The starting design is a 74-residue minibinder against a PTS EIIB type-3 domain-containing protein from Gammaproteobacteria.

Target sequence: MIKILLISDTGISPQMLAQKMRDDAQARGIDVSIECRSVFDYRECAAEYDAALLAPQSRHHLRECQQSAAAAGKPLACIDPDLFWDLKSAAVLDLALSLLNNP

Starting design: SVEEERIALQIAFWLVFKGLYKRAKAAGNEEAMRAVIENMGRINRVYSAGASPEELERAFRRLVRKVEEVARRN

All structures and effects on binding described here are computed, so they are plausible estimates and not measurements.

Two binder helices meet the target. Trp14, Phe17, Lys18 and Tyr21 on helix 1, with Val36, Ile37 and Met40 on helix 2, gather around the target's Trp85. Beside this cluster, binder Lys18 and Lys22 form salt bridges with target Asp86, and Lys25 forms one with target Asp82. Farther along, binder Gln10, Asn44 and Arg45 meet target Ile12, Thr10 and Asp9, respectively. All mutations below are in the binder.

## Lys22Asn

Lys22Asn scores below the starting design. Lysine at this helix 1 position pairs with the target's Asp86, and the shorter, neutral asparagine cannot supply that charge. The missing salt bridge is a likely cause, although the variant cannot be placed reliably on the target.

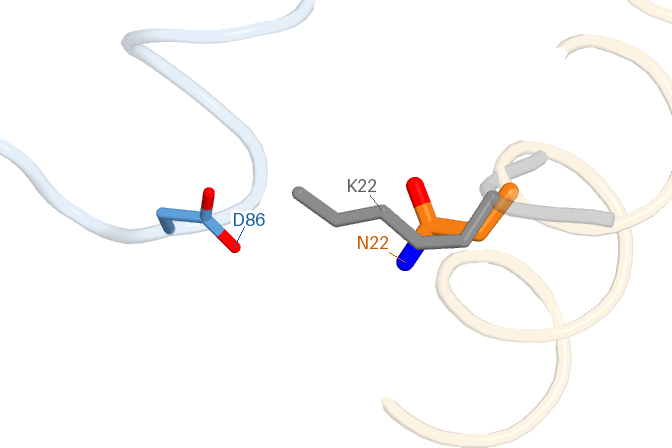
Lys22Asn beside target Asp86, with the old side chain in gray, the new one in orange and the target in blue. Dashes in these pictures mark polar contacts in a single prediction; the text follows the consensus of the predictions, so the two can differ.

## Tyr21Lys

Predicted binding is much weaker with Tyr21Lys. The tyrosine lies against the target's Pro81 and Trp85, and a flexible, charged lysine is probably a poor substitute for a flat surface against these two rings. The modelled complex is too uncertain to show where the lysine goes.

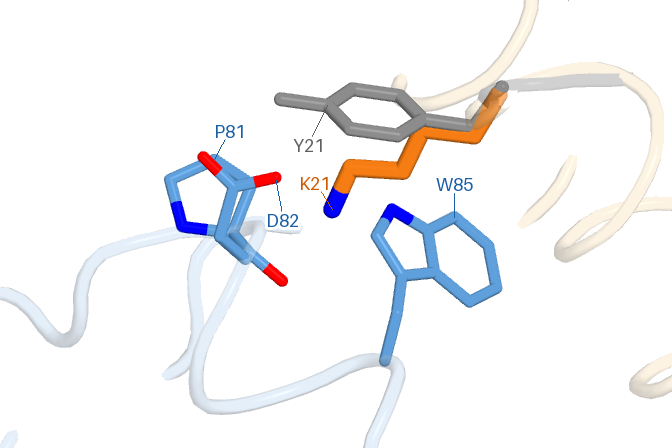
Tyr21Lys, overlaid on the earlier design's pose, with target Pro81, Asp82 and Trp85.

## Lys18Glu/Gly41Ser

Predicted affinity decreases sharply with Lys18Glu/Gly41Ser. Lys18 rests on target Trp85 and pairs with Asp86, which a glutamate would be expected to repel. On helix 2, Gly41 only grazes target Gln57, and serine adds bulk there. No dependable arrangement emerges for this variant, and either mutation could contribute.

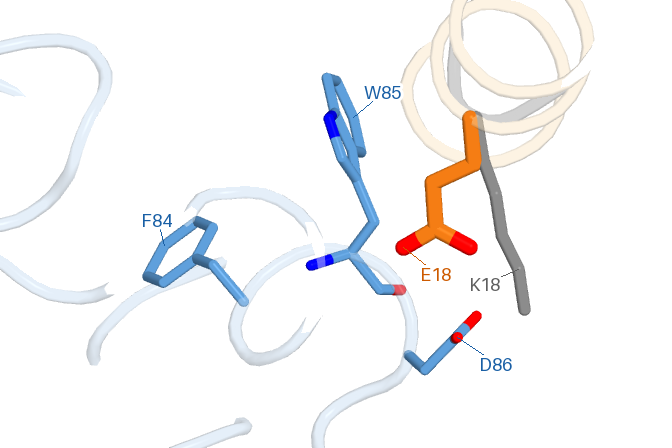
Lys18Glu, overlaid on the earlier design's pose, with target Phe84, Trp85 and Asp86.

## Lys22Arg/Asn44Thr

Lys22Arg/Asn44Thr gives weaker predicted binding than the start. Arginine keeps the positive charge that pairs with target Asp86 but changes its shape, while threonine puts a branched side chain where Asn44 touches target Thr10. The binder's placement is uncertain, so the contacts cannot explain the loss.

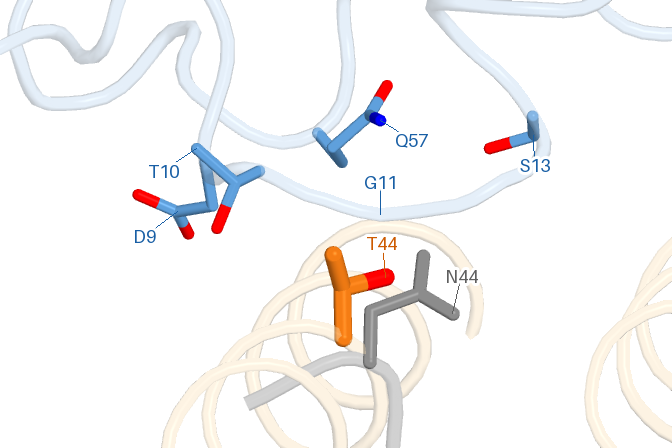
Asn44Thr with target Asp9, Thr10, Gly11, Ser13 and Gln57.

## Arg34Asp/Glu38Tyr

With Arg34Asp/Glu38Tyr, predicted affinity increases. Neither original helix 2 residue has a consistent partner on the target. Asp34 now forms a salt bridge with target Arg59, plausibly turning a repulsion into an attraction, while Tyr38 makes no lasting contact. The contacts point to Asp34, but the two effects are not separated. Both mutations are carried forward in the best design so far.

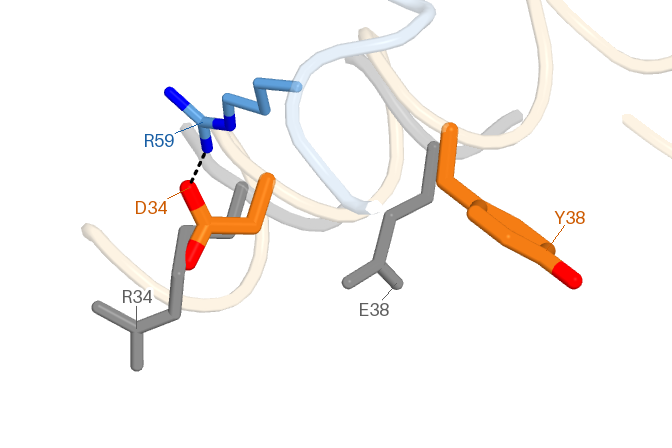
Arg34Asp/Glu38Tyr with target Arg59.

## Met40Tyr

Met40Tyr scores far above the best design so far. The methionine on helix 2 touches target Gln57 and Trp85. Tyrosine keeps both contacts, reaches target Phe84 and forms a hydrogen bond to Ser13. A ring with a polar tip seems well suited to this site, where aromatic residues lie near a hydroxyl group. Binder Ile37 also gains contact with target Arg59, while Val36 loses contact with target Trp85. Tyr40 is carried forward.

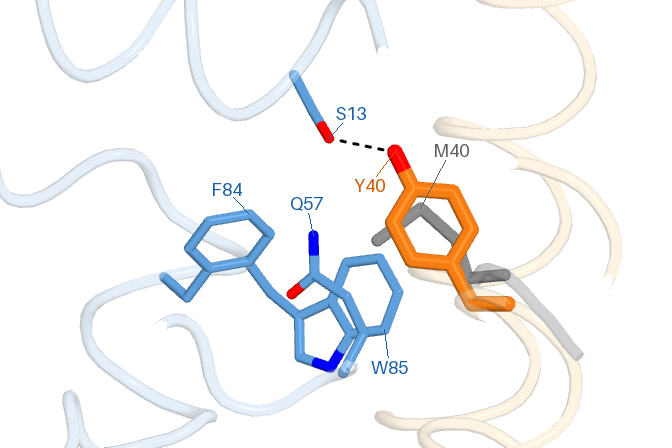
Met40Tyr with target Ser13, Gln57, Phe84 and Trp85.

## Tyr21Arg/Arg45Glu

Tyr21Arg/Arg45Glu makes predicted binding much weaker. Arg21 still lies against target Pro81 and Trp85 and adds a salt bridge to Asp82. However, binder Lys18 and Lys22 lose their bridges to target Asp86, and Lys25 loses contact with target Asp82. Glu45 gives up the arginine's faint contact with target Asp9 and brings a like charge to that area. One new ion pair apparently does not offset these changes, though neither mutation can be blamed alone.

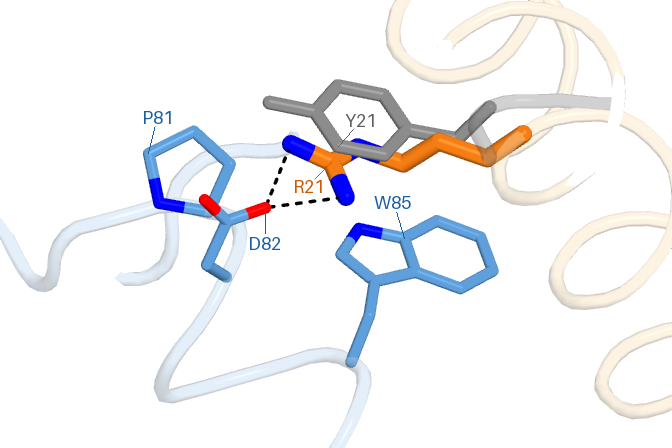
Tyr21Arg with target Pro81, Asp82 and Trp85.

## Gln10Met/Ser48Asp

Predicted affinity decreases with Gln10Met/Ser48Asp. Met10 touches target Ile12, as the glutamine does. Asp48 keeps the serine's hydrogen bond to target Thr10, packs against that residue and adds a bond to the backbone of Gly11. Binder Tyr47 gains contact with target Ile12, while Asn44 leaves target Asp9. These contacts do not readily explain the result, although stripping water from a carboxylate may carry a cost.

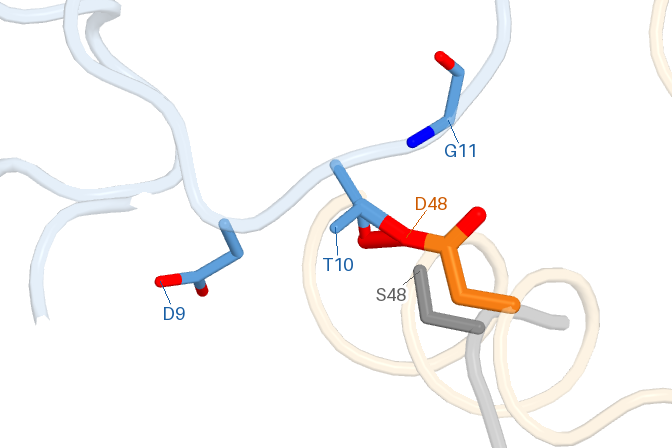
Ser48Asp with target Asp9, Thr10 and Gly11.

## Lys18Phe/Ile37Ala

Lys18Phe/Ile37Ala scores far below the best design so far. Phe18 touches target Trp85 and Asp86 but cannot form a salt bridge, and binder Lys22 loses its bridge too. Ile37 spans target Pro56, Gln57, Arg59, Pro81 and Trp85, a surface that alanine scarcely reaches. Lost charge pairing and lost packing may both matter, and new hydrogen bonds from binder Tyr21 to target Asp82 do not rescue the variant.

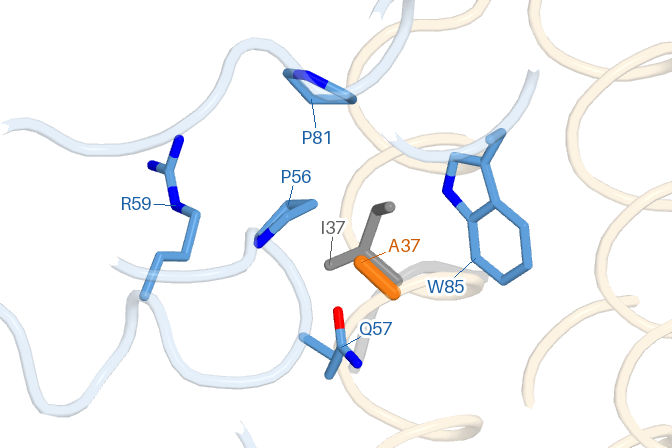
Ile37Ala with target Pro56, Gln57, Arg59, Pro81 and Trp85.

## Ile37Thr

Ile37Thr leaves predicted affinity about the same. Threonine, branched like isoleucine, stays against target Pro56 and Gln57 and forms a hydrogen bond to Trp85. Binder Tyr21 gains a hydrogen bond to target Asp82, while Lys18 loses its salt bridge. The new polar contacts may balance the losses. The design keeps Ile37.

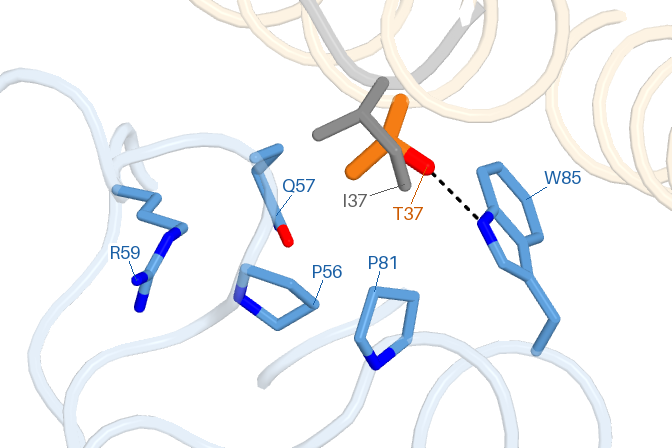
Ile37Thr with target Pro56, Gln57, Arg59, Pro81 and Trp85.

## Asn44His

Predicted binding is weaker with Asn44His. On helix 2, histidine retains the asparagine's contact with target Asp9 and also reaches Gly11. Binder Tyr38, which touches target His60 in the best design so far, loses that contact. The larger ring may nudge the helix away from its preferred position, but the cause is unclear.

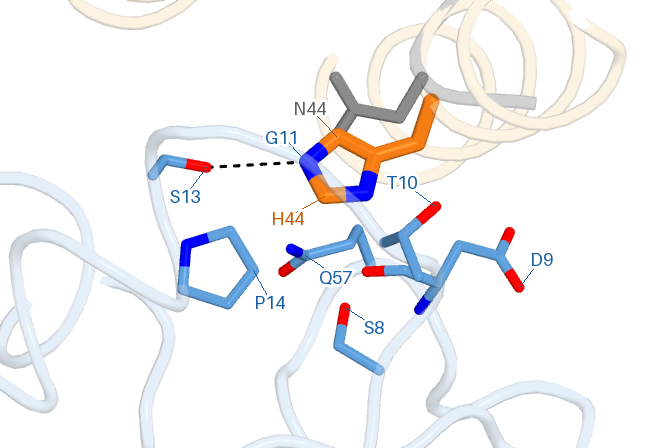
Asn44His with nearby target residues, including Asp9, Thr10 and Gly11.

## Trp14Phe

Predicted binding is stronger with Trp14Phe. The tryptophan on helix 1 contacts target Ser13, Met16, Trp85 and Leu87. Phenylalanine trades Met16 for Phe84 and keeps the others, and binder Ile7 now reaches target Ile12. The smaller ring may let the helix settle more snugly while preserving aromatic packing. Phe14 joins Asp34, Tyr38 and Tyr40 in the best design so far.

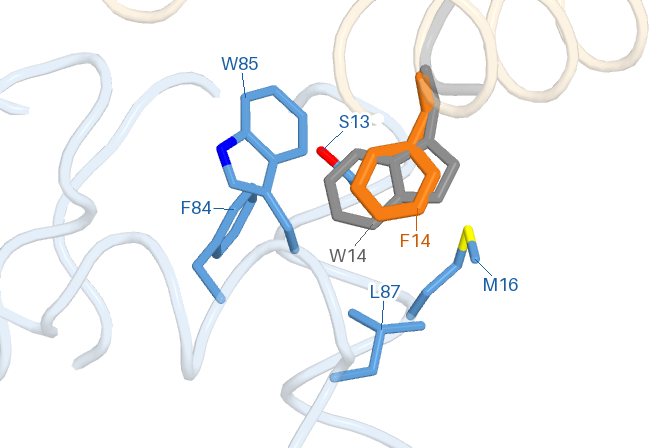
Trp14Phe with target Ser13, Met16, Phe84, Trp85 and Leu87.

## Gln10Leu

Gln10Leu scores about level with the best design so far. Both side chains lean on target Ile12 from helix 1, so making this contact more hydrophobic appears to add little. Gln10 stays.

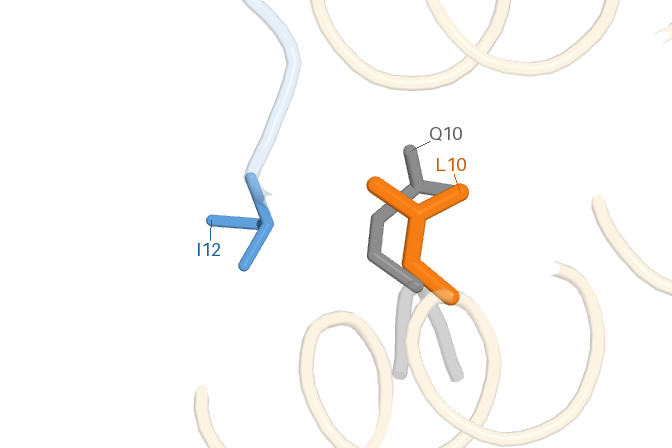
Gln10Leu with target Ile12.

## Tyr21Trp

Predicted affinity is essentially unchanged by Tyr21Trp. Tryptophan preserves the packing against target Pro81 and Trp85 and adds a hydrogen bond to Asp82. Set beside the lysine and arginine variants, this suggests that an aromatic face matters more here than an extra polar contact. Tyr21 is retained.

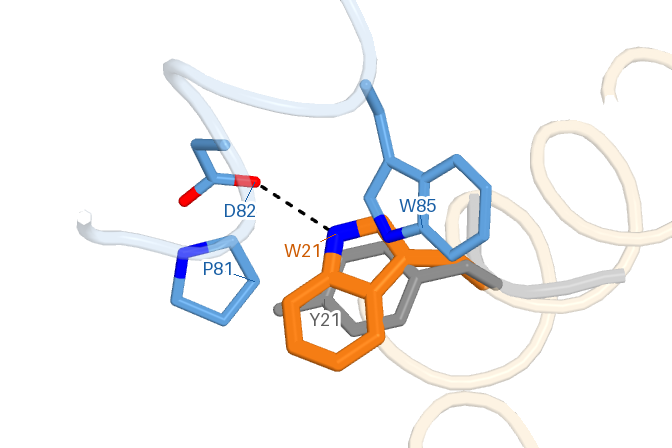
Tyr21Trp with target Pro81, Asp82 and Trp85.

## Phe17Gln/Ser48Tyr

Phe17Gln/Ser48Tyr brings a large decrease in predicted affinity. Gln17 still touches target Trp85, but with a polar amide in place of a ring. Where Ser48 only skims the target loop, Tyr48 lies against its Thr10 and Gly11 and forms a hydrogen bond to the Thr10 backbone. Binder Ile7 and Ile37 lose contact with target Ile12 and Trp85, respectively. Poorer enclosure of Trp85, displacement by the bulky tyrosine, or both could be responsible.

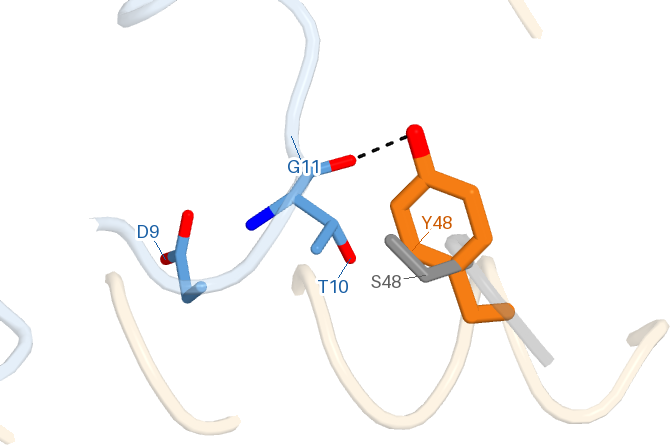
Ser48Tyr with target Asp9, Thr10 and Gly11.

## Lys18Leu

Lys18Leu scores below the best design so far. Leucine keeps the contact with target Trp85 but gives up the salt bridge to Asp86, and binder Ile7 and Ile37 again lose target Ile12 and Trp85. Lysine probably suits this site because it offers both a hydrocarbon stem and a positive tip. The bridge may not be the whole explanation, since Ile37Thr loses it at no clear cost.

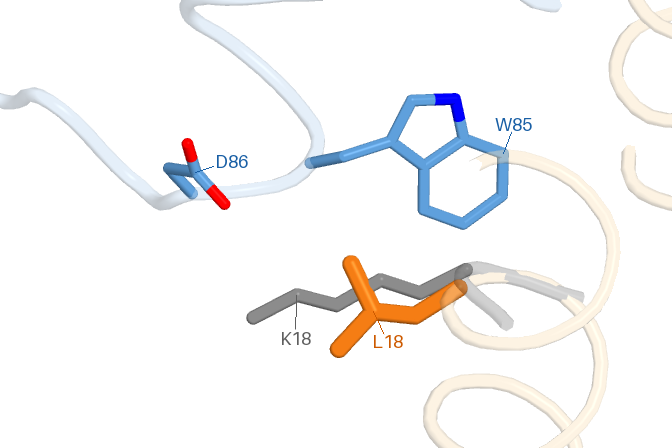
Lys18Leu with target Trp85 and Asp86.

## Tyr38Ala/Tyr47Arg

Predicted binding holds roughly steady with Tyr38Ala/Tyr47Arg. Ala38 drops the contact with target His60. Tyr47 rests on target Gly11 and Ile12, whereas arginine only brushes Thr10 and Gly11. These helix 2 rings may be dispensable, or new hydrogen bonds may compensate, from binder Gln10 to the backbone of target Ile12 and from binder Tyr21 to target Asp82. Neither mutation is kept.

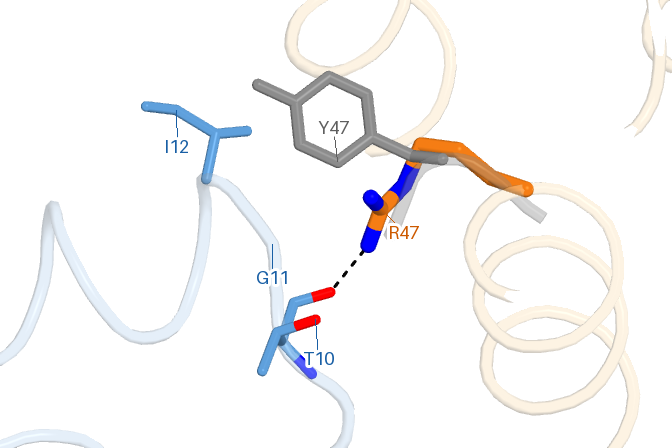
Tyr47Arg with target Thr10, Gly11 and Ile12.

## Phe14Glu

With Phe14Glu, predicted binding is far weaker. Glutamate forms hydrogen bonds to target Ser13 and to the backbone of Ile12 and Ser13, but abandons the ring's contacts with target Phe84, Trp85 and Leu87. Binder Lys18 also loses its salt bridge. The added hydrogen bonds seem unable to replace hydrophobic cover over this patch.

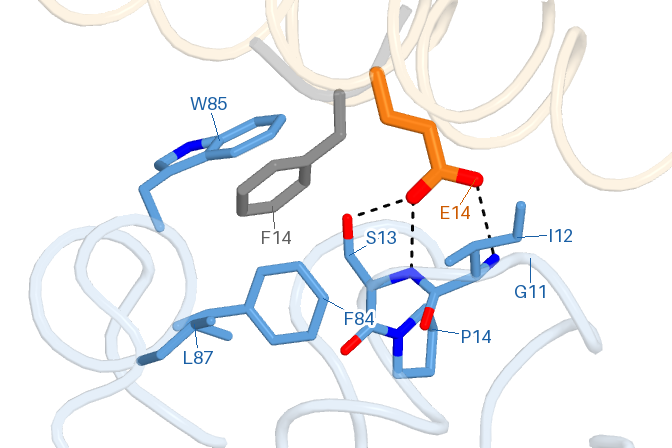
Phe14Glu with target residues including Ile12, Ser13, Phe84, Trp85 and Leu87.

## Val36Ile/Tyr38Phe

Val36Ile/Tyr38Phe makes little difference to predicted affinity. Val36 touches target Trp85 in the best design so far, and the larger isoleucine makes only marginal contact. Phe38 stays against target His60, suggesting that this contact needs no hydroxyl, while binder Ile37 loses target Arg59. These conservative mutations are not carried forward.

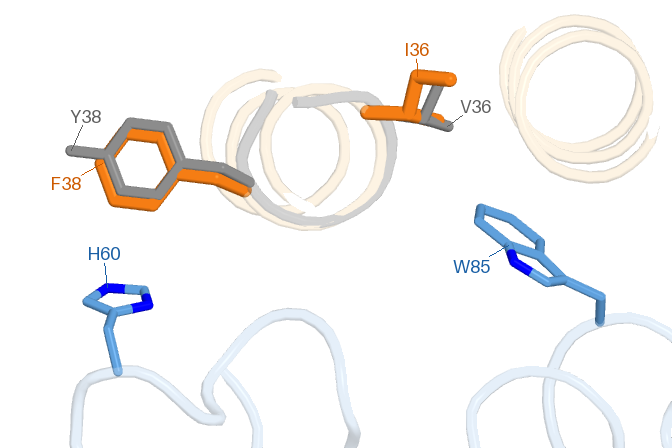
Val36Ile/Tyr38Phe with target His60 and Trp85.

## The final design and what the target wants

The best design overall carries Trp14Phe/Arg34Asp/Glu38Tyr/Met40Tyr. It scores far above the start, and its interface is predicted with confidence.

Final design: SVEEERIALQIAFFLVFKGLYKRAKAAGNEEAMDAVIYNYGRINRVYSAGASPEELERAFRRLVRKVEEVARRN

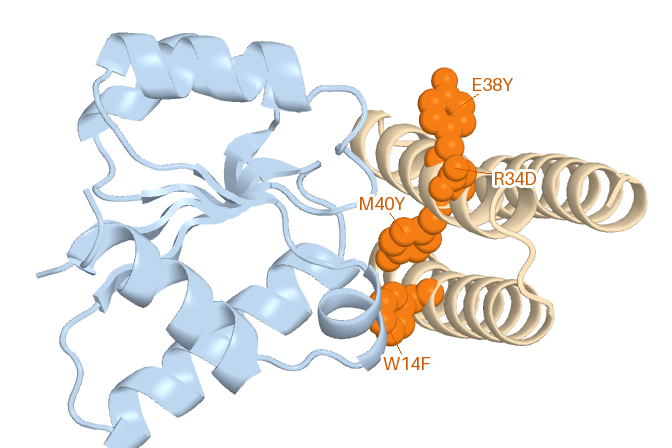
The whole final complex, with the target in pale blue, the binder in pale orange and the side chains that differ from the start as orange spheres.

The predictions favor a binder that surrounds the target's Trp85 with aromatic and aliphatic side chains. The clearest preferences are tyrosine at binder position 40, combining packing with a hydrogen bond to target Ser13, and phenylalanine over tryptophan at 14. Position 21 takes an aromatic ring, either tyrosine or tryptophan, and 37 takes a branched side chain, either isoleucine or threonine. Phe17 is worth keeping, although the evidence comes from a double mutation.

Around this core, the predictions favor complementary charges: lysines at binder positions 18 and 22 facing target Asp86, and probably aspartate at 34 facing target Arg59. Binder positions 10, 36, 38 and 47 appear to allow some variation.

They disfavor charged residues in place of the rings at 14 and 21, and loss of either lysine near target Asp86. Alanine at 37 and larger side chains at 48 appear only in double mutants with weaker predicted binding, and histidine at 44 is unfavorable by itself. In these models, an extra hydrogen bond or salt bridge is generally a poor trade for aromatic packing around the target's Trp85.